# Mutations in an antibody Fv against bacterial single-stranded DNA-binding protein

The antibody Fv covered a surface of β-strands and adjoining loops on bacterial single-stranded DNA-binding protein, where charged side chains lay among hydrophobic ones. All structures and effects described here come from prediction, not measurement, and real binding may differ.

Target sequence: MSQYSINRVVLVGRLTQDPELRALPSGTSVCAMRIACNSRQRDADGTYSERPNYFDVSSFGAAGENVAEFMRKGSRVAIDGRLEWREWEAEQKKRQAVSIVADSVMFLDSPGERRAEEGGELAGVGAGGADDGLDF

Starting Fv: VH: EVQLVQSGAEVKKPGESLRISCKGSGYDFAVSVVEWVRQMPGKGLEWMGDILPEYDATNYSPSFQGHVTISADKSISTAYLQWSSLKASDTAMYYCARKHFFGNTSADYWGQGTLVTVSS VL: DIVMTQTPLSLPVTPGEPASISCKSSQSLVKRRSGENYLTWYLQKPGQSPQLLIYWASDRASGVPDRFSGSGSGTDFTLKISRVEAEDVGVYYCQNTYTIPRTFGQGTKLEIK

Predicted complex (target, then binder):
């Protein structure tokens, strides 16, 4: 009997800043993202409030290159990926952190919104435009 | 407290190799971009390149591509700037700086600088 | 490469008076979708490392006095100091933080008359 771990992360949110592309020593691309993914929380009086969460996500290779090319601050994105844990020692104390590595990145902005951003001068297609879902 | 502490001043001859260092503390070094900036004597600032230490992932200015190597050792929270063969024109002050977290484009903490003098 | 041009290169100012520094880029620093201007200002005081003043053209860094303000968009940017103090002496740099390489302007040396 093999024992398998499950390590899956699914996020839908918006980029808080422009993604940045870099190269590994091997030449493979990596793109770093920070994603806002808010939670809803029921208060004691029965009303709801939002609590912001910010997650750092890395995407590698062609997927990372596509993120850097097509996404900007405010872009809506879906992530399917995994957690990576690490530990280090600083100032004689152990520190730990968790990073997210994307296996898939889905672009959730509408085609009209993406075209306007790319073209710069294209007329306001997004005013009353259809919500068509993902597009590259 | 966030600090970037650079290695000491260097006096070298043309053709020699050199590696200078920048040790970060008080923050998560591996996930914060470190950049290198040159300032030649009496001159302005020049961006050389940067590194995300978590993956040793770099960007270089075309002016420095192939002349310098930027690297990091996240186990000791240290970034490096290295020359395989120094030139007299490499005489300058070299700063390291931390960018804000992922994707940030501004450098909020700076090292004290490392003076490198290259003369025959 | 985006060329960053600062004017003036030297700026003598009487304490208490306003100061204004221009920075022009050879290409737009505006992201089309968000409208963010990726222009950063630094101050290097005599004998010190640079310090961050303004990012995204107009946002003050933590601890920066509100007498400093940034403005502009696209290719034309301005740093203003509403009332210059003696501690403001140094060289001011703008930087392209949109593209690689992240080029700096030539610097503007602010001096007290």
């Amino acid at each position: 009997m093999s024992q398998y771990s499950i390590n899956r992360v699914v996020l839908v949110g918006r980029l808080t800043q422009d993604p940045e592309l870099r190269a590994l020593p091997s030449g493979t691309s990596v793109c770093a993202m920070r994603i806002a993914c808010n939670s809803r929380q029921r208060d004691a009086d029965g009303t709801y409030s939002e609590r912001p969460n910010y997650f750092d996500v890395s995407s590698f290779g062609a997927a990372g290159e596509n993120v850097a090319e097509f996404m900007r601050k405010g872009s809506r994105v879906a992530i399917d990926g995994r957690l990576e844990w690490r530990e280090w020692e600083a100032e004689q104390k152990k520190r730990q952190a968790v990073s997210i590595v994307a296996d898939s990145v889905m672009f959730l902005d509408s085609p009209g919104e993406r075209r306007a951003e790319e073209g710069g001068e294209l007329a306001g297609v997004g005013a009353g435009g259809a919500d068509d879902g993902l597009d590259f | 407290e966030v600090q970037l502490v650079q290695s000491g001043a260097e006096v070298k001859k043309p053709g020699e190799s050199l590696r200078i260092s920048c040790k970060g503390s008080g923050y998560d070094f591996a996930v914060s971009v470190v950049e290198w900036v040159r300032q030649m004597p009496g001159k302005g600032l020049e961006w050389m390149g940067d590194i995300l230490p978590e993956y040793d992932a770099t960007n270089y200015s075309p002016s420095f591509q192939g002349h310098v190597t930027i690297s990091a050792d996240k186990s000791i929270s240290t970034a490096y700037l290295q020359w395989s063969s120094l030139k007299a024109s490499d005489t300058a002050m070299y700063y390291c700086a931390r960018k804000h977290f992922f994707g940030n484009t501004s450098a909020d903490y700076w090292g004290q600088g490392t003076l490198v003098t290259v003369s025959s | 490469d985006i060329v960053m041009t600062q004017t003036p290169l030297s700026l003598p100012v009487t304490p208490g008076e306003p100061a204004s520094i221009s920075c022009k880029s050879s290409q737009s620093l505006v992201k089309r979708r968000s409208g963010e201007n990726y222009l950063t200002w630094y101050l290097q005081k005599p004998g010190q490392s640079p310090q961050l003043l303004i990012y995204w053209a107009s946002d003050r860094a933590s601890g920066v006095p509100d007498r400093f303000s940034g403005s502009g968009s696209g290719t034309d940017f301005t740093l203003k100091i509403s009332r210059v103090e003696a501690e403001d002496v140094g060289v001011y740099y703008c930087q392209n933080t949109y593209t690689i390489p992240r080029t700096f302007g030539q610097g503007t040396k602010l001096e007290i008359k």

The prefixes H: and L: mark the binder's heavy and light chains, and unprefixed residues belong to the target. Numbering is sequential along each chain. Every mutant was built on and compared with the running best, initially the starting Fv, which changed only where stated.

## 1. H:D28R/L:W56Q

H:D28, in CDR-H1, formed a salt bridge with R86 and lay against W88, while L:W56, in CDR-L2, had no stable contact. Mutating both was predicted to be deleterious. The mutant could not be placed confidently on the target. Arginine facing R86 could have turned attraction into repulsion, although that mutation was not tested alone.

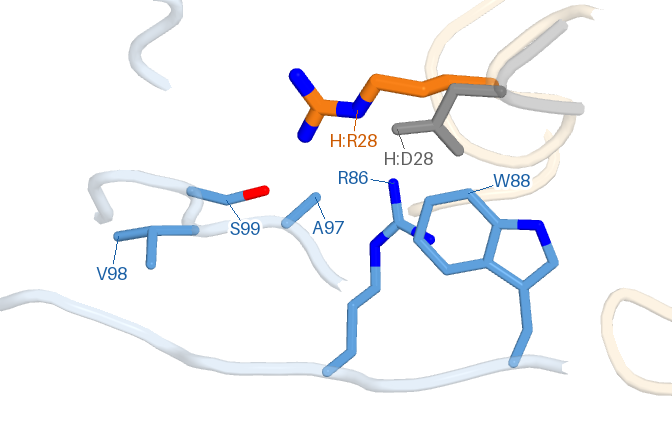
H:D28R near R86 and W88, overlaid on the earlier pose, with the old side chain gray, the new one orange and target residues blue. Dashes in these pictures mark polar contacts in a single prediction; the text counts only contacts that most of the models share.

## 2. H:L52A/L:R32K

H:L52, in CDR-H2, rested against R22, and L:R32, in CDR-L1, sat near the like-charged R72. The pair was predicted to be strongly deleterious, and no reliable pose emerged. Since lysine preserved the charge, lost packing against R22 was the more plausible cause.

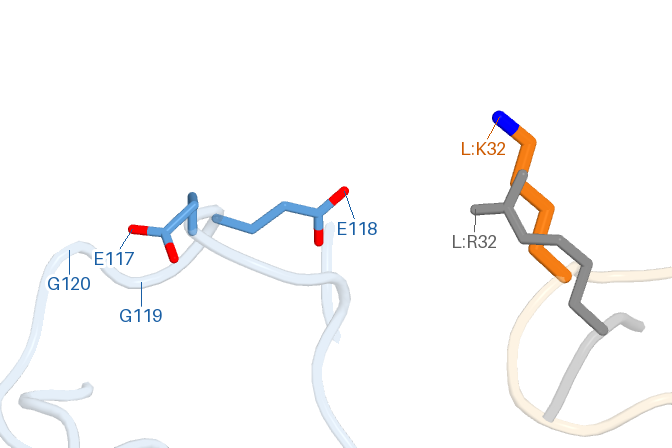
L:R32K with target residues E117 to G120.

## 3. H:E54L

H:E54, in CDR-H2, only grazed R86. Leucine here was predicted to be beneficial, and the mutant became the running best. The new side chain packed against R86, probably exploiting the nonpolar stem of the arginine.

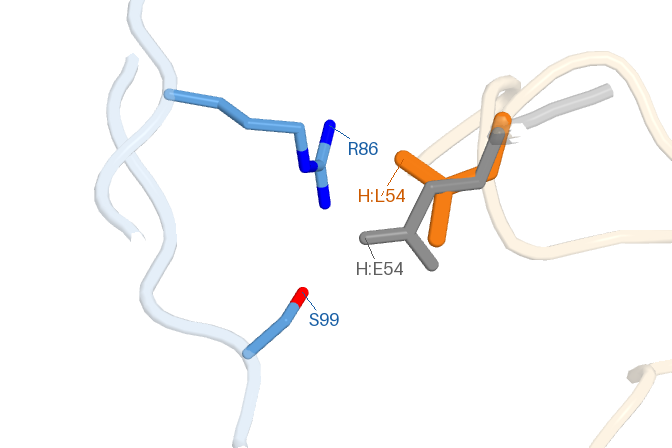
H:E54L with R86 and S99.

## 4. H:K99Y/H:G103R

In CDR-H3, H:K99 formed a salt bridge with E20, and the H:G103 backbone hydrogen-bonded to Q17. The prediction for this pair was beneficial, and both mutations were carried forward. In a shifted pose, H:Y99 and the H:A57 backbone hydrogen-bonded to R22. H:R103 kept the Q17 bond, formed salt bridges with D56 and D135, and lay against R34 despite their shared charge. Removing a positive charge near R22 and adding one near the aspartates may both have helped.

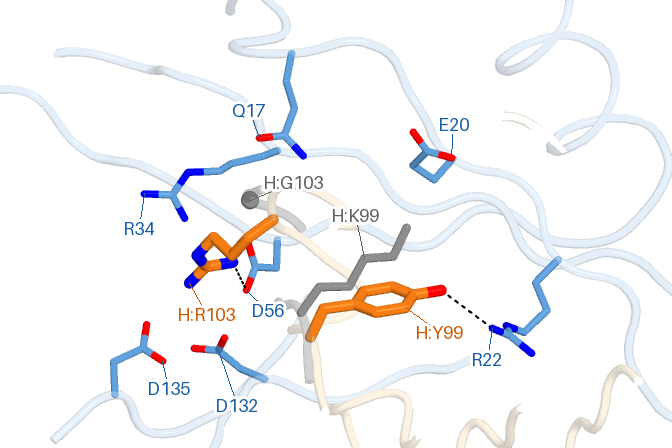
H:K99Y/H:G103R with Q17, E20, R22, R34, D56 and D135.

## 5. H:L52G/H:F101L

H:L52 contacted R22, and H:F101, in CDR-H3, spanned R22, V30 and A32. Shrinking both was predicted to be strongly deleterious. Glycine scarcely reached R22, and leucine retained only A32. H:L54 packed more against R86, but the salt bridge from H:R103 to D56 disappeared. The smaller residues probably left the strand surface around R22 poorly covered.

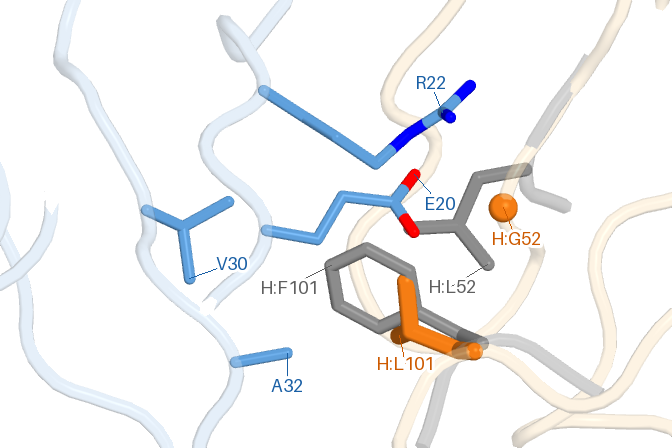
H:L52G/H:F101L with E20, R22, V30 and A32.

## 6. H:D28L/L:G35L

H:D28 engaged R86 and W88, while L:G35, in CDR-L1, brushed D18. A strongly deleterious effect was predicted for the two leucines. H:L28 kept W88 but could not form the salt bridge, and L:L35 made no lasting contact. The pose moved, and the H:F102 backbone lost its hydrogen bond to Q17. As in mutant 1, the result suggested a role for the negative charge beside R86 without isolating it.

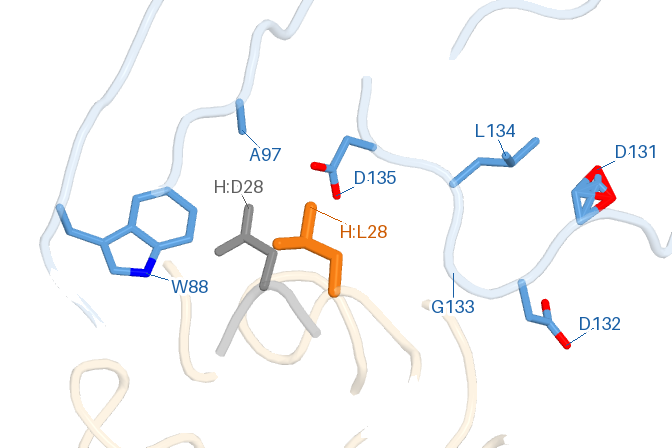
H:D28L with W88, A97 and D131 to D135.

## 7. H:L54E/L:P101I

H:L54 by now made only marginal contact with R86, and L:P101, in CDR-L3, had no consistent target contact. Restoring the glutamate while replacing the proline was predicted to be beneficial, giving a new running best. Neither new residue made appreciable contact. The pose shifted, and L:K31 lost a hydrogen bond to the P19 backbone. These contacts did not explain the gain.

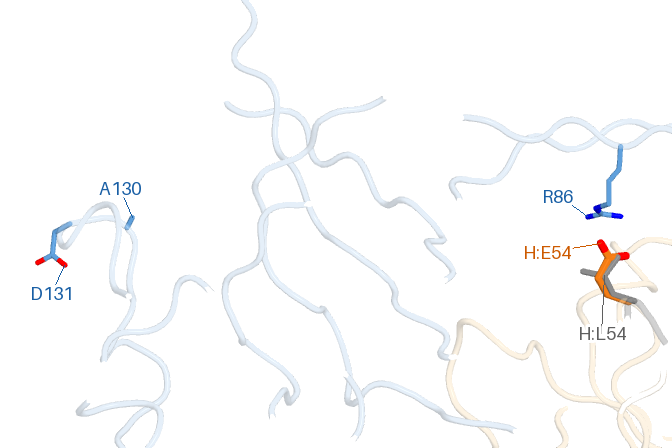
H:L54E with R86, A130 and D131.

## 8. H:N59D/L:K31L

H:N59, in CDR-H2, lay at the edge of R22, and L:K31, in CDR-L1, leaned against D18. Together the mutations were predicted to be deleterious. H:D59 gained a salt bridge with R22, L:L31 still contacted D18, and L:R33 added hydrogen bonds to the A68 and M71 backbones. Losing the positive charge near D18, or the contact between H:V33 and R22, may have outweighed these additions.

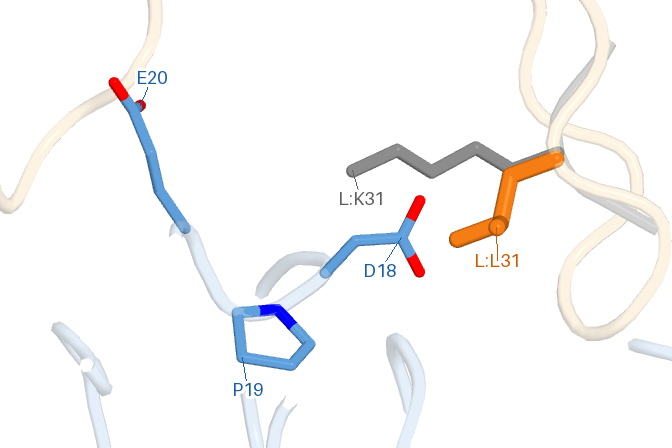
L:K31L with D18, P19 and E20.

## 9. H:F101R/L:R33N

H:F101 covered E20, R22, V30 and A32. L:R33, in CDR-L1, lay along E69, F70 and R72, with hydrogen bonds involving the E69 backbone and R72. This mutant was predicted to be strongly deleterious. In an altered pose, H:R101 paired with E20 and kept A32 but left R22 and V30, and H:A57 also lost R22. L:N33 retained R72 but exchanged E69 and F70 for A68 and M71. The new salt bridge was probably a poor substitute for broad aromatic packing, though either mutation could have contributed.

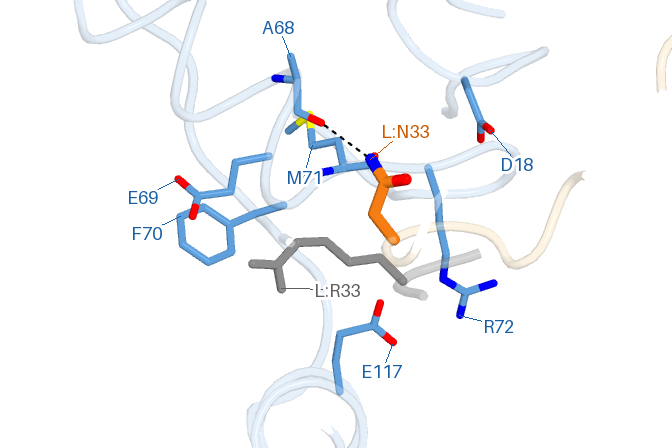
L:R33N with D18 and A68 to R72.

## 10. H:L52I/H:F102G

H:L52 touched R22, and H:F102, in CDR-H3, lay across A32, D56, V57 and S58. The predicted effect was strongly deleterious. Isoleucine maintained the R22 contact, whereas glycine offered only backbone hydrogen bonds to Q17 and E20. H:Y99 gained bonds to E20 and R22, but H:A57 lost R22 and L:R33 lost its bond to E69. Removal of the aromatic ring was the likelier cause.

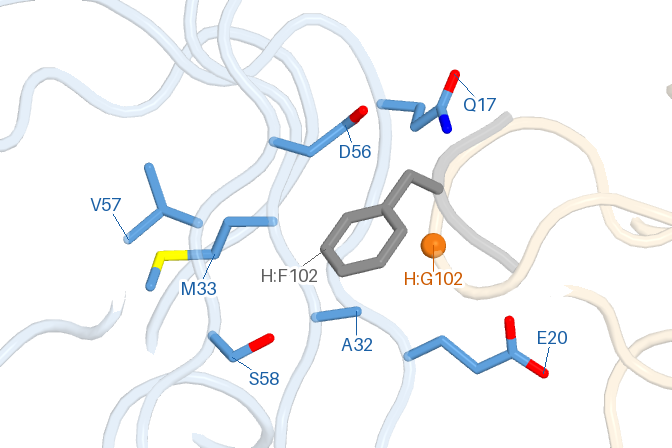
H:F102G with Q17, E20, A32 and D56 to S58.

## 11. H:T58Q

H:T58, in CDR-H2, had minimal contact with R22. Glutamine was predicted to be neutral and was not retained. It remained equally peripheral, which probably explained the tolerance.

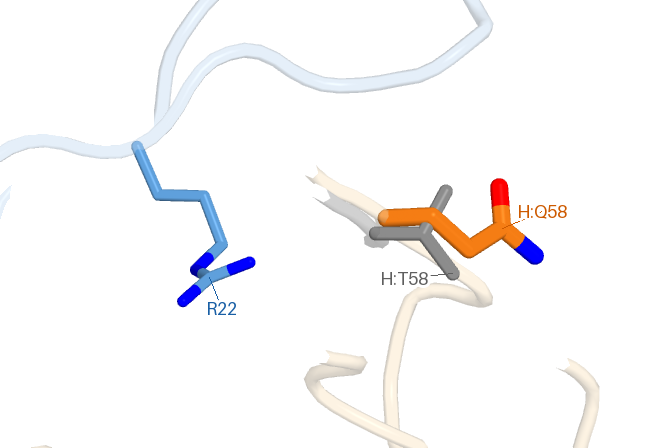
H:T58Q with R22.

## 12. H:N104S/L:S34N

H:N104, in CDR-H3, skimmed Q17, while L:S34, in CDR-L1, hydrogen-bonded to D18 and touched R72. The combination was predicted to be neutral. H:S104 stayed marginal, L:N34 lost the D18 bond and most of its R72 contact, and some heavy-chain contacts with R22 and Q17 lapsed. New contacts from L:R32 to E69 and R72 may have compensated.

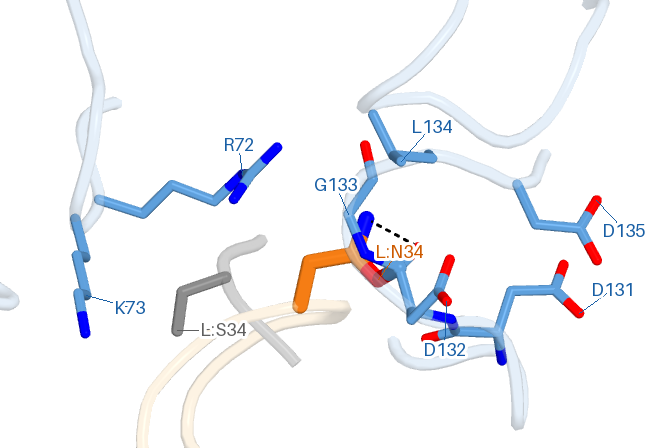
L:S34N with R72, K73 and D131 to D135.

## 13. L:Y38H/L:W56T

L:Y38, in CDR-L1, lay against D18 and hydrogen-bonded to it, and L:W56 now rested on Q17. For these mutations, the prediction was neutral. Histidine preserved both D18 interactions, while threonine lost Q17. As the pose shifted, L:E36 engaged Q17 and D18, perhaps offsetting L:R33's loss of R72 and of its bond to E69.

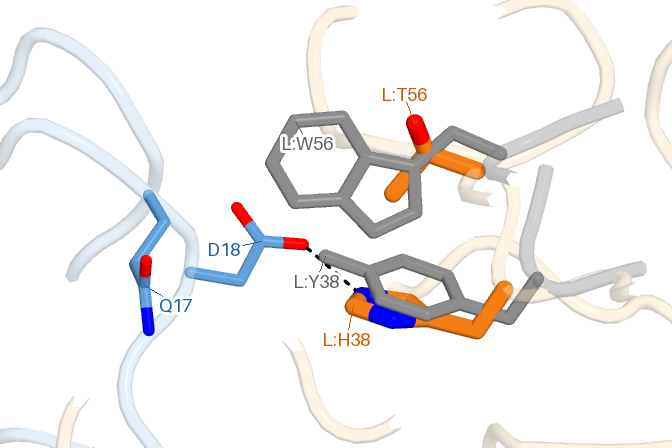
L:Y38H/L:W56T with Q17 and D18.

## 14. H:F102L/L:S34A

H:F102 covered A32 and D56 to S58, and L:S34 engaged D18 and R72. Replacing both was predicted to be strongly deleterious, leaving the pose uncertain. Because mutant 12 had tolerated losing the serine's hydrogen bond, the missing phenylalanine ring was the stronger suspect.

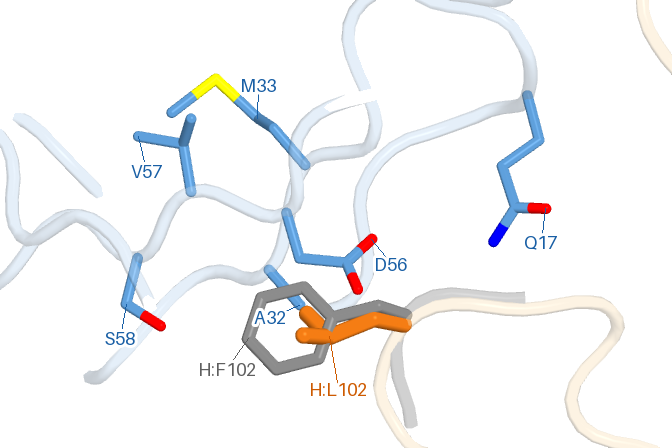
H:F102L with Q17, A32, M33 and D56 to S58.

## 15. H:E54Y/L:S34P

H:E54 was barely within reach of R86, while L:S34 contacted D18 and R72. The mutant was predicted to be strongly deleterious. Tyrosine hydrogen-bonded to E84 and lay against R86, but proline lost the D18 bond. The pose changed, and L:R33 lost R72 and its bond to E69. Proline may have distorted CDR-L1, although a cost from tyrosine could not be excluded.

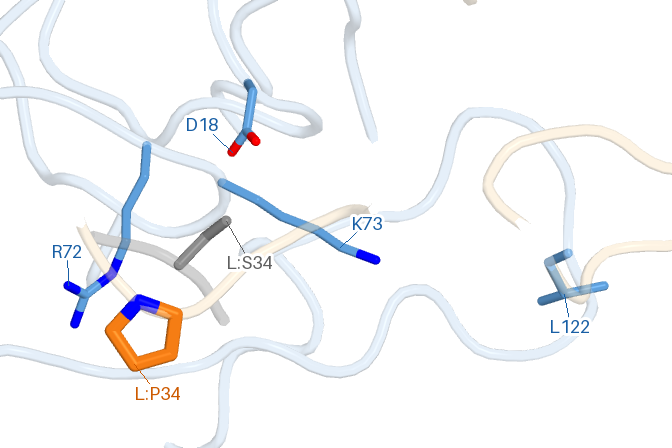
L:S34P with D18, R72, K73 and L122.

## 16. L:E36L

L:E36, in CDR-L1, had initially formed a salt bridge with K73 but now only brushed K73 and D18. Leucine proved neutral in the prediction and was not kept. It stayed similarly peripheral, suggesting that the charge contributed little in this pose, and L:K31 lost its packing against D18.

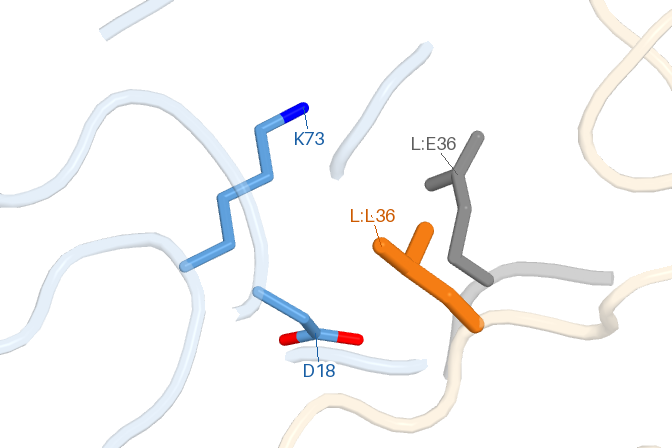
L:E36L with D18 and K73.

## What the predictions favored on this target

The overall best design was mutant 7, which differed from the start by H:K99Y/H:G103R/L:P101I. It was predicted to be a large improvement, with a confidently modelled interface.

Final Fv: VH: EVQLVQSGAEVKKPGESLRISCKGSGYDFAVSVVEWVRQMPGKGLEWMGDILPEYDATNYSPSFQGHVTISADKSISTAYLQWSSLKASDTAMYYCARYHFFRNTSADYWGQGTLVTVSS VL: DIVMTQTPLSLPVTPGEPASISCKSSQSLVKRRSGENYLTWYLQKPGQSPQLLIYWASDRASGVPDRFSGSGSGTDFTLKISRVEAEDVGVYYCQNTYTIIRTFGQGTKLEIK

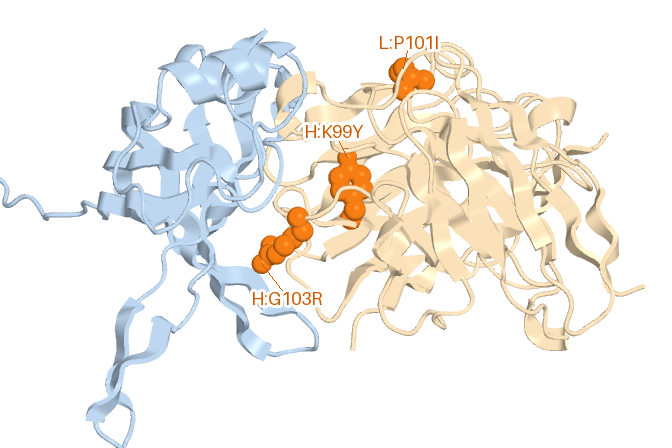
The final complex, with the target pale blue, the binder pale orange and side chains differing from the start as orange spheres.

The predictions favored broad coverage of the strands, with aromatic rings at H:F101 and H:F102 over the region around A32, and at H:Y55 over L24, V30 and F60. R22 was held by hydrophobic packing from H:V33 and H:L52, a salt bridge from H:D50 and a backbone hydrogen bond from H:A57. Complementary charges flanked this core, with H:D28 facing R86 and H:R103 facing D56. On the light chain, the favored arrangement placed lysine at L:31 and a hydrogen-bonding ring at L:38 beside D18, with the long side chain of L:R33 along E69, F70 and R72.

Most of these preferences were inferred from paired mutations or from contacts alone. Within that limit, the predictions argued against shrinking H:L52, replacing either CDR-H3 phenylalanine, removing the acid at H:28 or putting proline at L:34. Peripheral positions such as H:58 and L:36 tolerated change, and an added salt bridge or hydrogen bond did not rescue mutants that gave up central packing.